Redesigning a nanobody against a Halobacteria growth inhibitor

The target was a growth inhibitor from Halobacteria, possibly one domain of it: MEPERGDVVRSHDPFKLGTEKQRPWLIVSNETHPFDGEQFLAVAVSTKQYDRSLPLRSDVWEVGGVPCESFVSPWAVHSPRREDLIAWQGRVTESFIERVIDELKRYLG

The starting binder was a nanobody (VHH): QVQLVESGGALVQPGGSLRLSCAASGFISSRHADRWYRQAPGKEREWVAGINSGGNYTKYEDSVKGRFTISRDDARNTVYLQMNSLKPEDTAVYYCAKVEYGSRGSKTTYWGQGTQVTVSS

A model of the two together, with the target as the first chain:
């Protein structure tokens, strides 16, 4: 699998111990990542809405979607490896990924 | 190069069922979507159904919801369209397509040759 920034991919959920459940992740890293192609930066997609979550409405998808109402958590950062990625869910619009990255930047100073 | 071959089209009575297959050969990246289209005589080709390459998100044109099901079999590199409760209005040539998404939003669409479905008594 060769994901790019703006892609939503499924992977195992590192935040839920003792389960094999998959979670969608939104890829936020670009080709300047020192291990691009093998490792990525991603933010969590959840069916729970938290304060400052960004909703994944139908209008933010270029292609694909999610079966259940879902939200991006820009603070929930993970570094998935290519080997842990299971499936490509789709791709969000450039404007949406820019919003997500802007929110993430707020939390990093 | 990607090649798609549809099969399974036939003449059926109203209320009947068919399963169409779209067998693929050649390499395509995991960043793709599979789609079925149809074209009735004298009409424009219209989208019918889609599925992502991960197989967990499907979408249907309103007139076929609840009657048609798109699915994938990755081991056979084949996409299916199960068509139930067929109506004369479903008569058309059915085409499968794969849309491969490249960098910076570029995309390439691969088409099959089509398979005829005829629903009449």
């Amino acid at each position: 699998m060769e994901p790019e920034r703006g892609d939503v991919v499924r992977s195992h959920d590192p935040f839920k111990l003792g389960t094999e459940k998959q979670r969608p992740w939104l890829i936020v890293s670009n080709e300047t990542h020192p291990f691009d192609g093998e490792q990525f930066l991603a933010v969590a997609v959840s069916t729970k809405q938290y304060d400052r979550s960004l909703p994944l409405r139908s209008d933010v998808w270029e292609v694909g979607g999610v079966p259940c109402e879902s939200f991006v958590s820009p603070w929930a950062v993970h570094s998935p490896r290519r080997e842990d990625l299971i499936a490509w869910q789709g791709r969000v619009t450039e404007s949406f990924i820019e919003r997500v990255i802007d929110e993430l930047k707020r939390y990093l100073g | 190069q990607v090649q798609l071959v549809e099969s399974g089209g036939a003449l059926v009575q109203p209320g009947g069922s068919l399963r169409l297959s779209c067998a693929a050969s050649g390499f395509i990246s995991s960043r793709h979507a599979d789609r079925w289209y149809r074209q009735a005589p004298g009409k424009e080709r219209e989208w019918v159904a889609g599925i992502n390459s991960g197989g967990n998100y499907t979408k249907y044109e309103d007139s076929v919801k609840g009657r048609f099901t798109i699915s994938r079999d990755d081991a056979r590199n084949t996409v299916y369209l199960q068509m139930n409760s067929l109506k004369p209005e479903d008569t058309a040539v059915y085409y499968c397509a794969k849309v491969e998404y490249g960098s910076r939003g570029s995309k390439t669409t691969y088409w099959g040759q089509g398979t005829q479905v005829t629903v009449s008594s």

The site combined target strand residues, including D7, R10, W88, Q89 and R91, with two loop stretches, M1 to E4 and E62 to P67. Numbering runs sequentially along each chain, not by an antibody scheme. All structures and effects on binding here were computed predictions, not measurements.

At the start, binder R31 in CDR1 formed salt bridges with target E4 and D7 and lay against E4 and W88, near the like-charged R91. In CDR2, binder N52 hydrogen-bonded to the backbone of target Q89, binder N56 to target R10 and Q89, and binder Y57 covered target G64 to V66. In CDR3, binder Y101 rested on target V63 and W88, and binder S103 hydrogen-bonded to target E4. Each mutant carried substitutions in the binder and was compared with the reference, the best design so far, from which it was made.

1. R31->I + N56->D was predicted to bind worse. The mutant could not be placed reliably, leaving its contacts unknown. Isoleucine cannot form salt bridges with target E4 and D7, and aspartate lacks the amide that had bonded to target R10 and Q89. Either change could have been responsible.

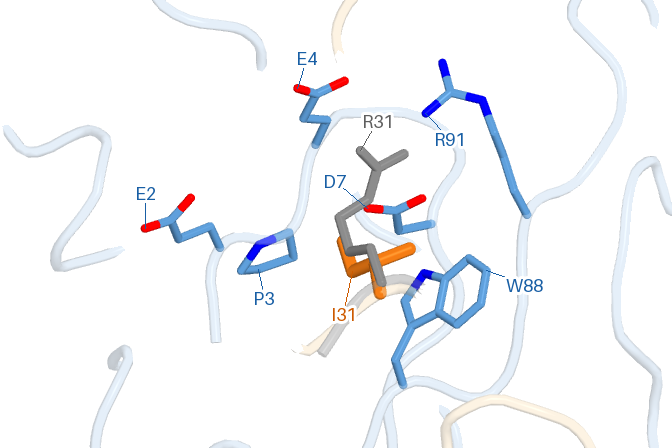
R31->I overlaid on the reference pose, with the old side chain gray, the new one orange, and target residues including E4, D7 and W88 blue. These views use one predicted model apiece and draw its polar contacts as dashes; only those that persist from model to model count as bonds in the text.

2. S103->G left predicted binding about the same, and the reference stayed. Glycine removed the CDR3 hydroxyl that had bonded to target E4. That suggested the bond was worth little, although the mutant's pose was uncertain.

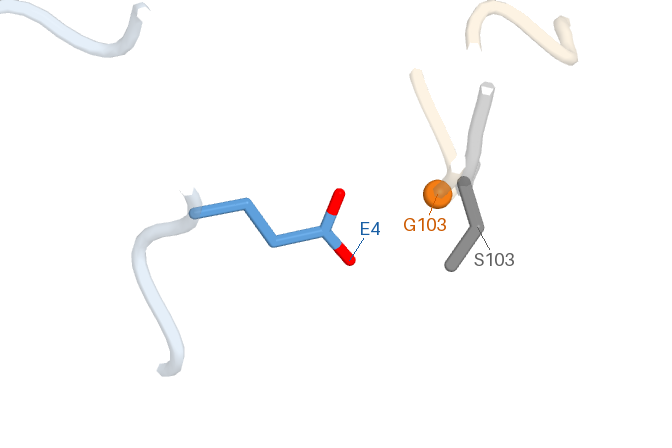
S103->G beside target E4.

3. With S30->K + R31->Y, the modelled interaction got weaker. In CDR1, S30 had only grazed target M1 and W88, whereas R31 had paired with two acidic side chains. No dependable pose emerged, but a lysine next door apparently did not make up for losing the arginine.

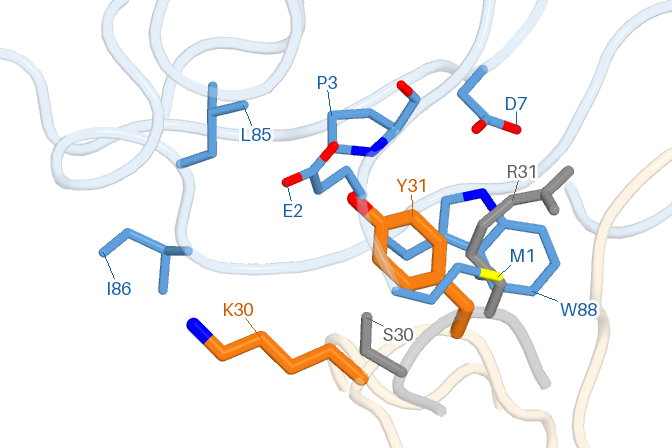
S30->K + R31->Y near target M1, D7 and W88.

4. S53->T + G102->D was expected to reduce affinity. Binder S53 in CDR2 had brushed target W88, and binder G102 in CDR3 had brushed target E4. An aspartate might repel that glutamate, but the two substitutions were not separated and the new geometry was unclear.

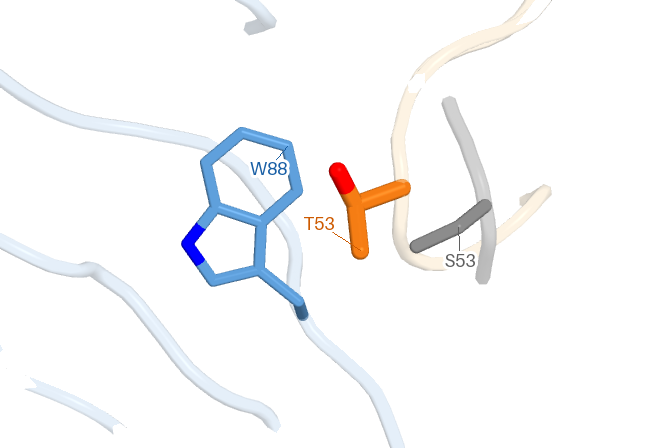
S53->T overlaid on the reference pose, beside target W88.

5. Y57->R was predicted to diminish binding. The tyrosine had lain across target G64, G65 and V66, where the glycines leave backbone open to a flat ring. A flexible, charged arginine probably suited that surface less, though its position could not be established.

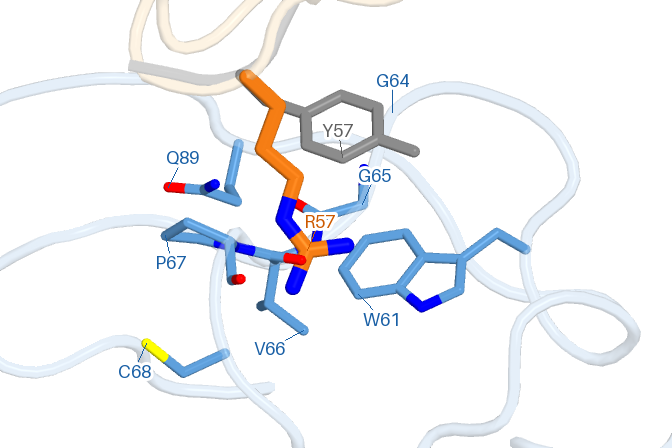
Y57->R overlaid on the reference pose, by target G64, G65 and V66.

6. The R31->K + G102->E mutant was predicted to bind worse. It gave no trustworthy pose. Lysine kept the charge but lacked the flat, branched group that lets arginine reach both target E4 and D7 while lying on W88. The added glutamate near target E4 could equally have been the problem.

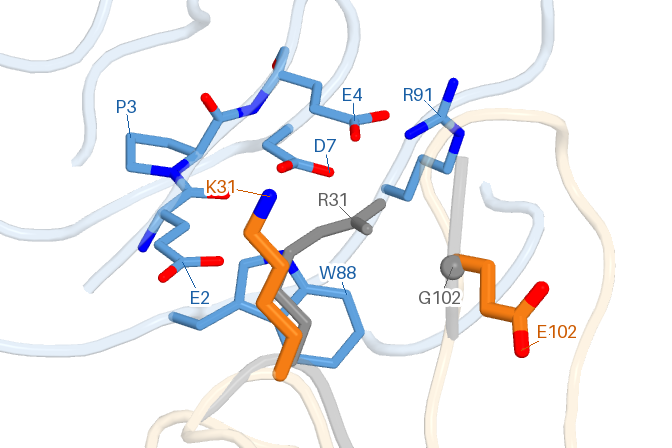
R31->K + G102->E overlaid on the reference pose, near target E4, D7 and W88.

7. R31->F alone weakened the modelled interaction. This isolated position 31. Phenylalanine could in principle stack on target W88, but it offers no charge to E4 and D7. The lost salt bridges were a plausible cause, with no reliable structure to confirm it.

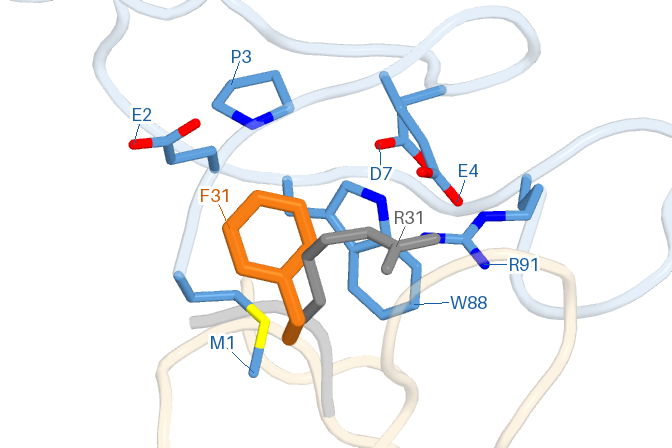
R31->F among target E4, D7, W88 and R91.

8. R31->F + N56->F was expected to reduce affinity. Besides removing the CDR1 charge, it took away the CDR2 amide that had bonded to target R10 and Q89. Two nonpolar rings seemed poor replacements for those polar groups, though where they settled remained unresolved.

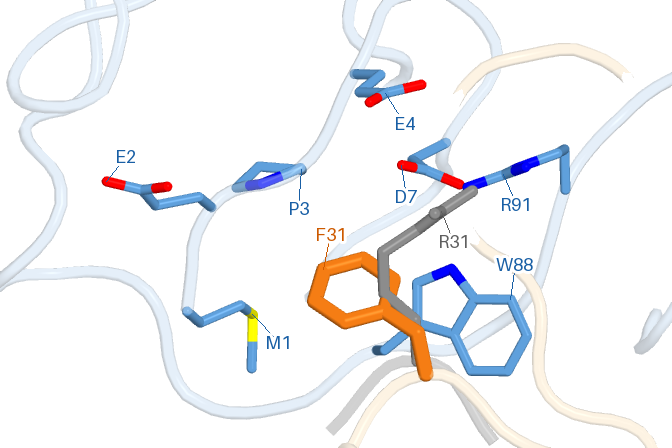
R31->F in the double mutant, with target E4, D7 and W88.

9. Y101->I was predicted to bind better, and this mutant became the reference. Isoleucine kept the CDR3 contacts with target V63 and W88 and also pressed against R91. Nearby, the hydrogen bond to target E4 passed from binder S103 to the backbone of binder R104. The smaller, branched side chain may have let the loop settle more comfortably on this hydrophobic patch.

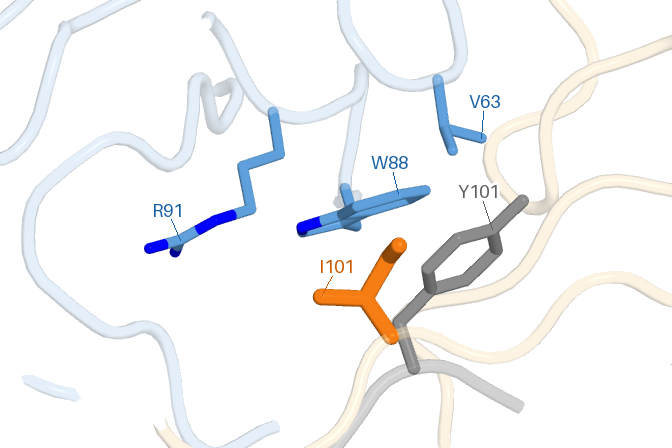
Y101->I with target V63, W88 and R91.

10. G102->D made the modelled interaction far weaker. The glycine had made only glancing contact with target E4, and the mutant had no well-defined pose. Charge repulsion or lost backbone freedom in CDR3 could explain the drop, and either would fit the earlier double mutants with an acid here.

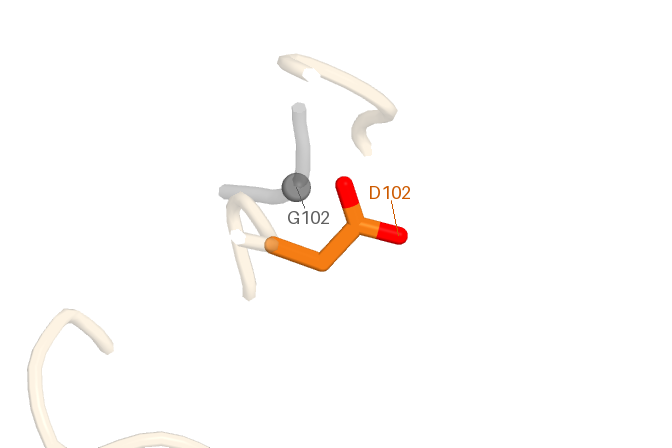
G102->D overlaid on the reference pose, with no target residue close enough to draw.

11. R35->N + S103->R was predicted to boost binding, and both substitutions joined the reference. R35 in CDR1 had skimmed target E62 and V63, while the asparagine made no consistent contact. In CDR3, position 103 stayed at the fringe of target E4. A positive charge near that acid may have helped, but the contacts did not explain the gain or show which substitution produced it.

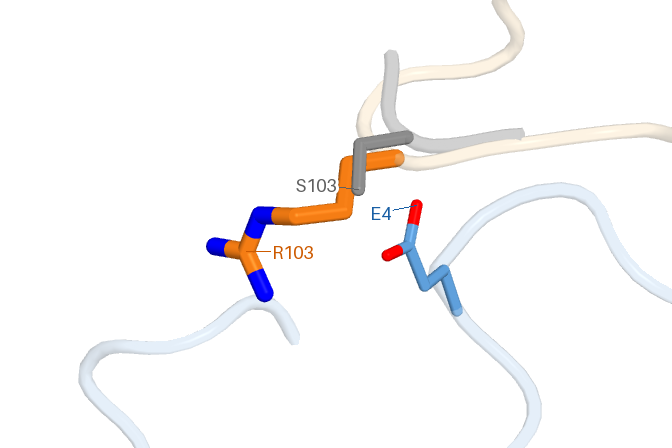
S103->R beside target E4.

12. G105->Y was predicted to bind worse. The CDR3 glycine had hardly met target E4 and R91, whereas tyrosine lay against target E62 and R91 to E94 and hydrogen-bonded to the V92 backbone. Binder R31 gained a bond to the target E2 backbone, and binder I101 and G102 engaged target R91 more closely. These added contacts did not account for the result, so perhaps the loop needed glycine's flexibility.

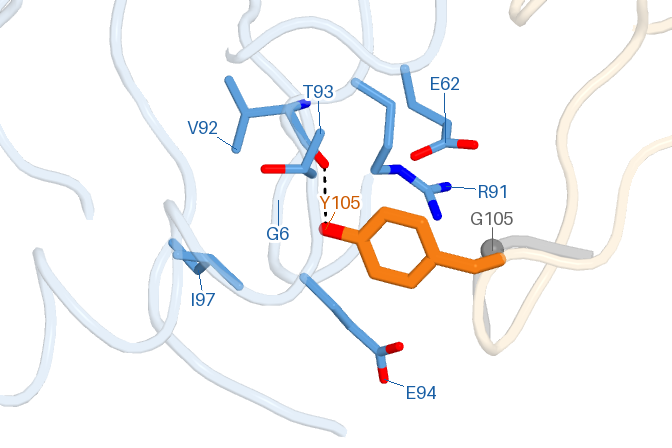
G105->Y with target E62, R91, V92, T93 and E94.

13. R31->Y + G105->P was expected to reduce affinity sharply. No credible pose was found. Tyrosine gave up the salt bridges to target E4 and D7, while proline restricted the CDR3 backbone. Other single substitutions at both positions had already fared poorly, so both may have contributed.

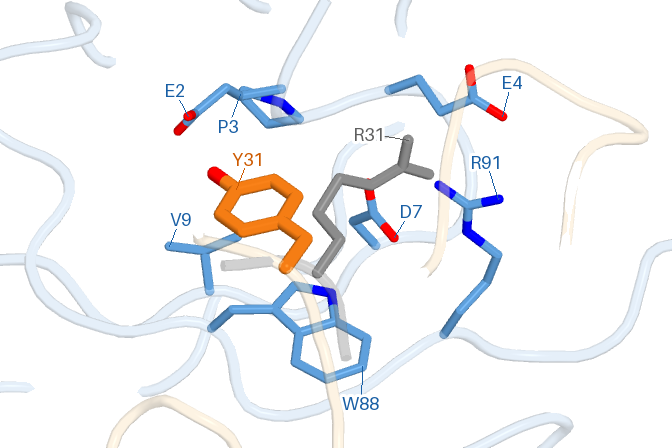
R31->Y near target E4, D7, W88 and R91.

14. With K107->V, the modelled interaction got weaker. This CDR3 lysine had lightly touched target E62 and V63, and valine held no steady contact. Attraction between opposite charges does not require tight packing, so the lysine may have been useful simply by sitting near target E62.

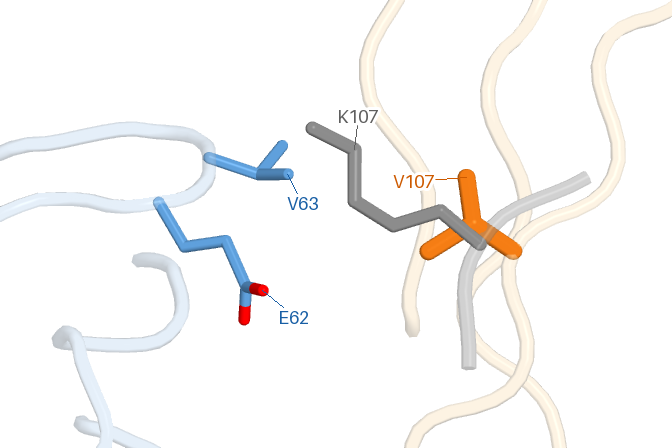
K107->V beside target E62 and V63.

15. A33->M was expected to enhance affinity and was carried into the reference. The CDR1 alanine had scarcely reached target V63 and W88, but methionine nestled against V63 and G64. Its longer, flexible, nonpolar side chain probably filled spare room along the target loop already held by binder Y57 and I101.

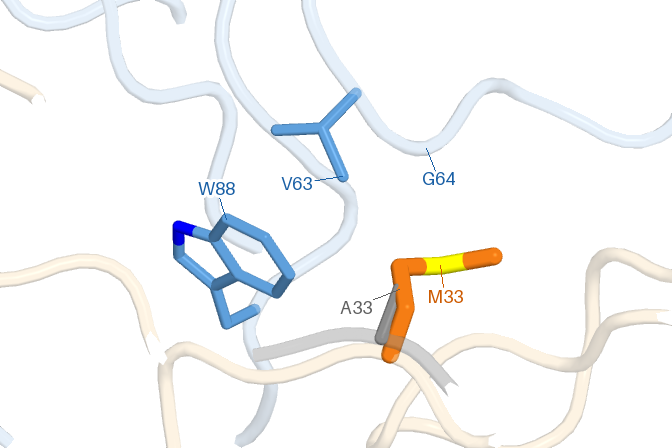
A33->M with target V63, G64 and W88.

16. K107->F was predicted to diminish binding greatly. The ring packed against target V63, but the positive charge near target E62 was gone, as was the backbone hydrogen bond from binder R104 to target E4. As with valine, hydrophobicity seemed no substitute for lysine here.

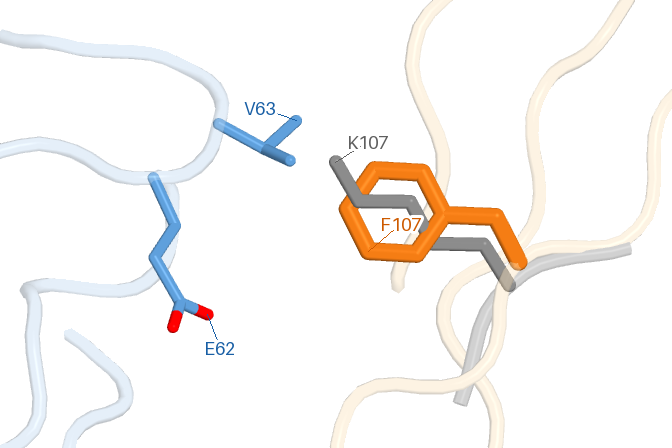
K107->F beside target E62 and V63.

17. The N56->F mutant was predicted to bind far worse. In the current reference, this CDR2 asparagine rested on target P67 and hydrogen-bonded to Q89. Phenylalanine instead leaned on target R10 and A87, while binder N52 gained a bond to the target W88 backbone. These contacts apparently could not replace a small amide paired with target Q89.

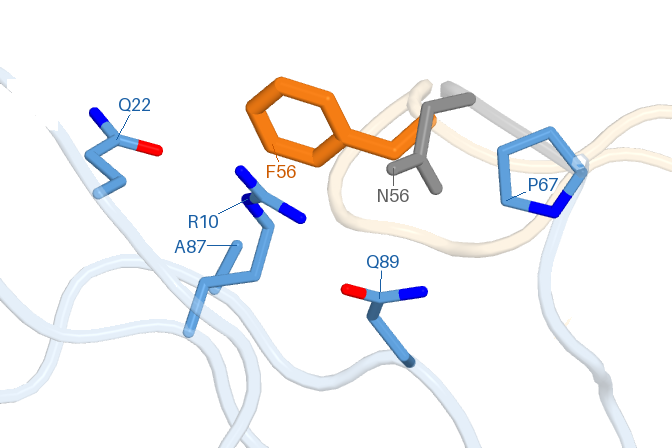
N56->F among target R10, P67, A87 and Q89.

18. H32->E + K107->H made the modelled interaction much weaker. Position 32 in CDR1 still only grazed target W88, and binder H107 brushed target E62 and V63, so the contacts explained little. Both substitutions shifted the binder toward negative charge, which may have been unfavorable at a site with several acids.

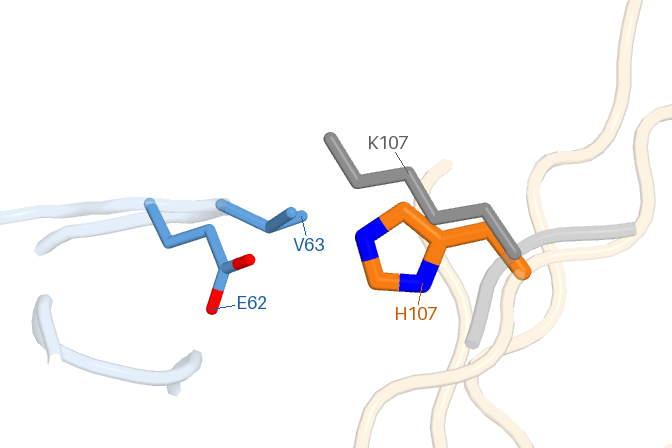
K107->H beside target E62 and V63.

The best design overall was mutant 15, carrying A33->M + R35->N + Y101->I + S103->R: QVQLVESGGALVQPGGSLRLSCAASGFISSRHMDNWYRQAPGKEREWVAGINSGGNYTKYEDSVKGRFTISRDDARNTVYLQMNSLKPEDTAVYYCAKVEIGRRGSKTTYWGQGTQVTVSS

It was predicted to bind far better than the starting nanobody, with moderate confidence in the modelled interface.

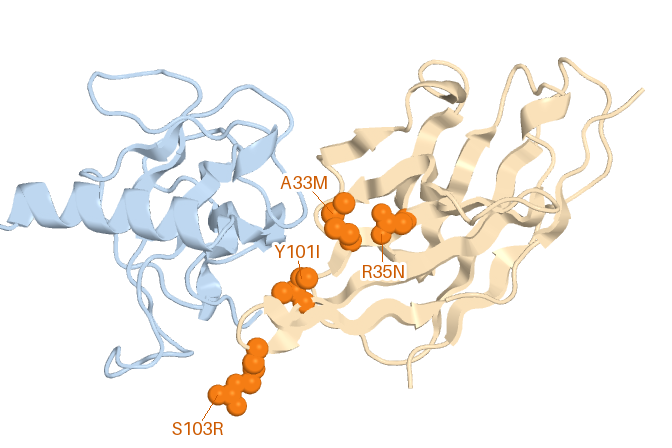
The final complex, with the target pale blue, the binder pale orange and the side chains changed from the start as orange spheres.

Against this target, the predictions favored a hydrophobic center with specific polar partners around it. Binder I101 covered target V63 and W88, binder M33 extended the packing to target G64, and binder Y57 laid a ring across the target's G64 to V66 loop. Binder position 31 was best left as arginine, bridging target E4 and D7. Small amides at binder positions 52 and 56 bonded to target Q89, and the backbone of binder R104 bonded to target E4.

At the binder's rim, the predictions favored glycine at 102 and 105, lysine at 107, and N35 with R103 as a pair. They argued against acids at 102, against replacing R31 or putting arginine at 57, and against bulky rings at 56, 105 or 107, even where those rings made new contacts.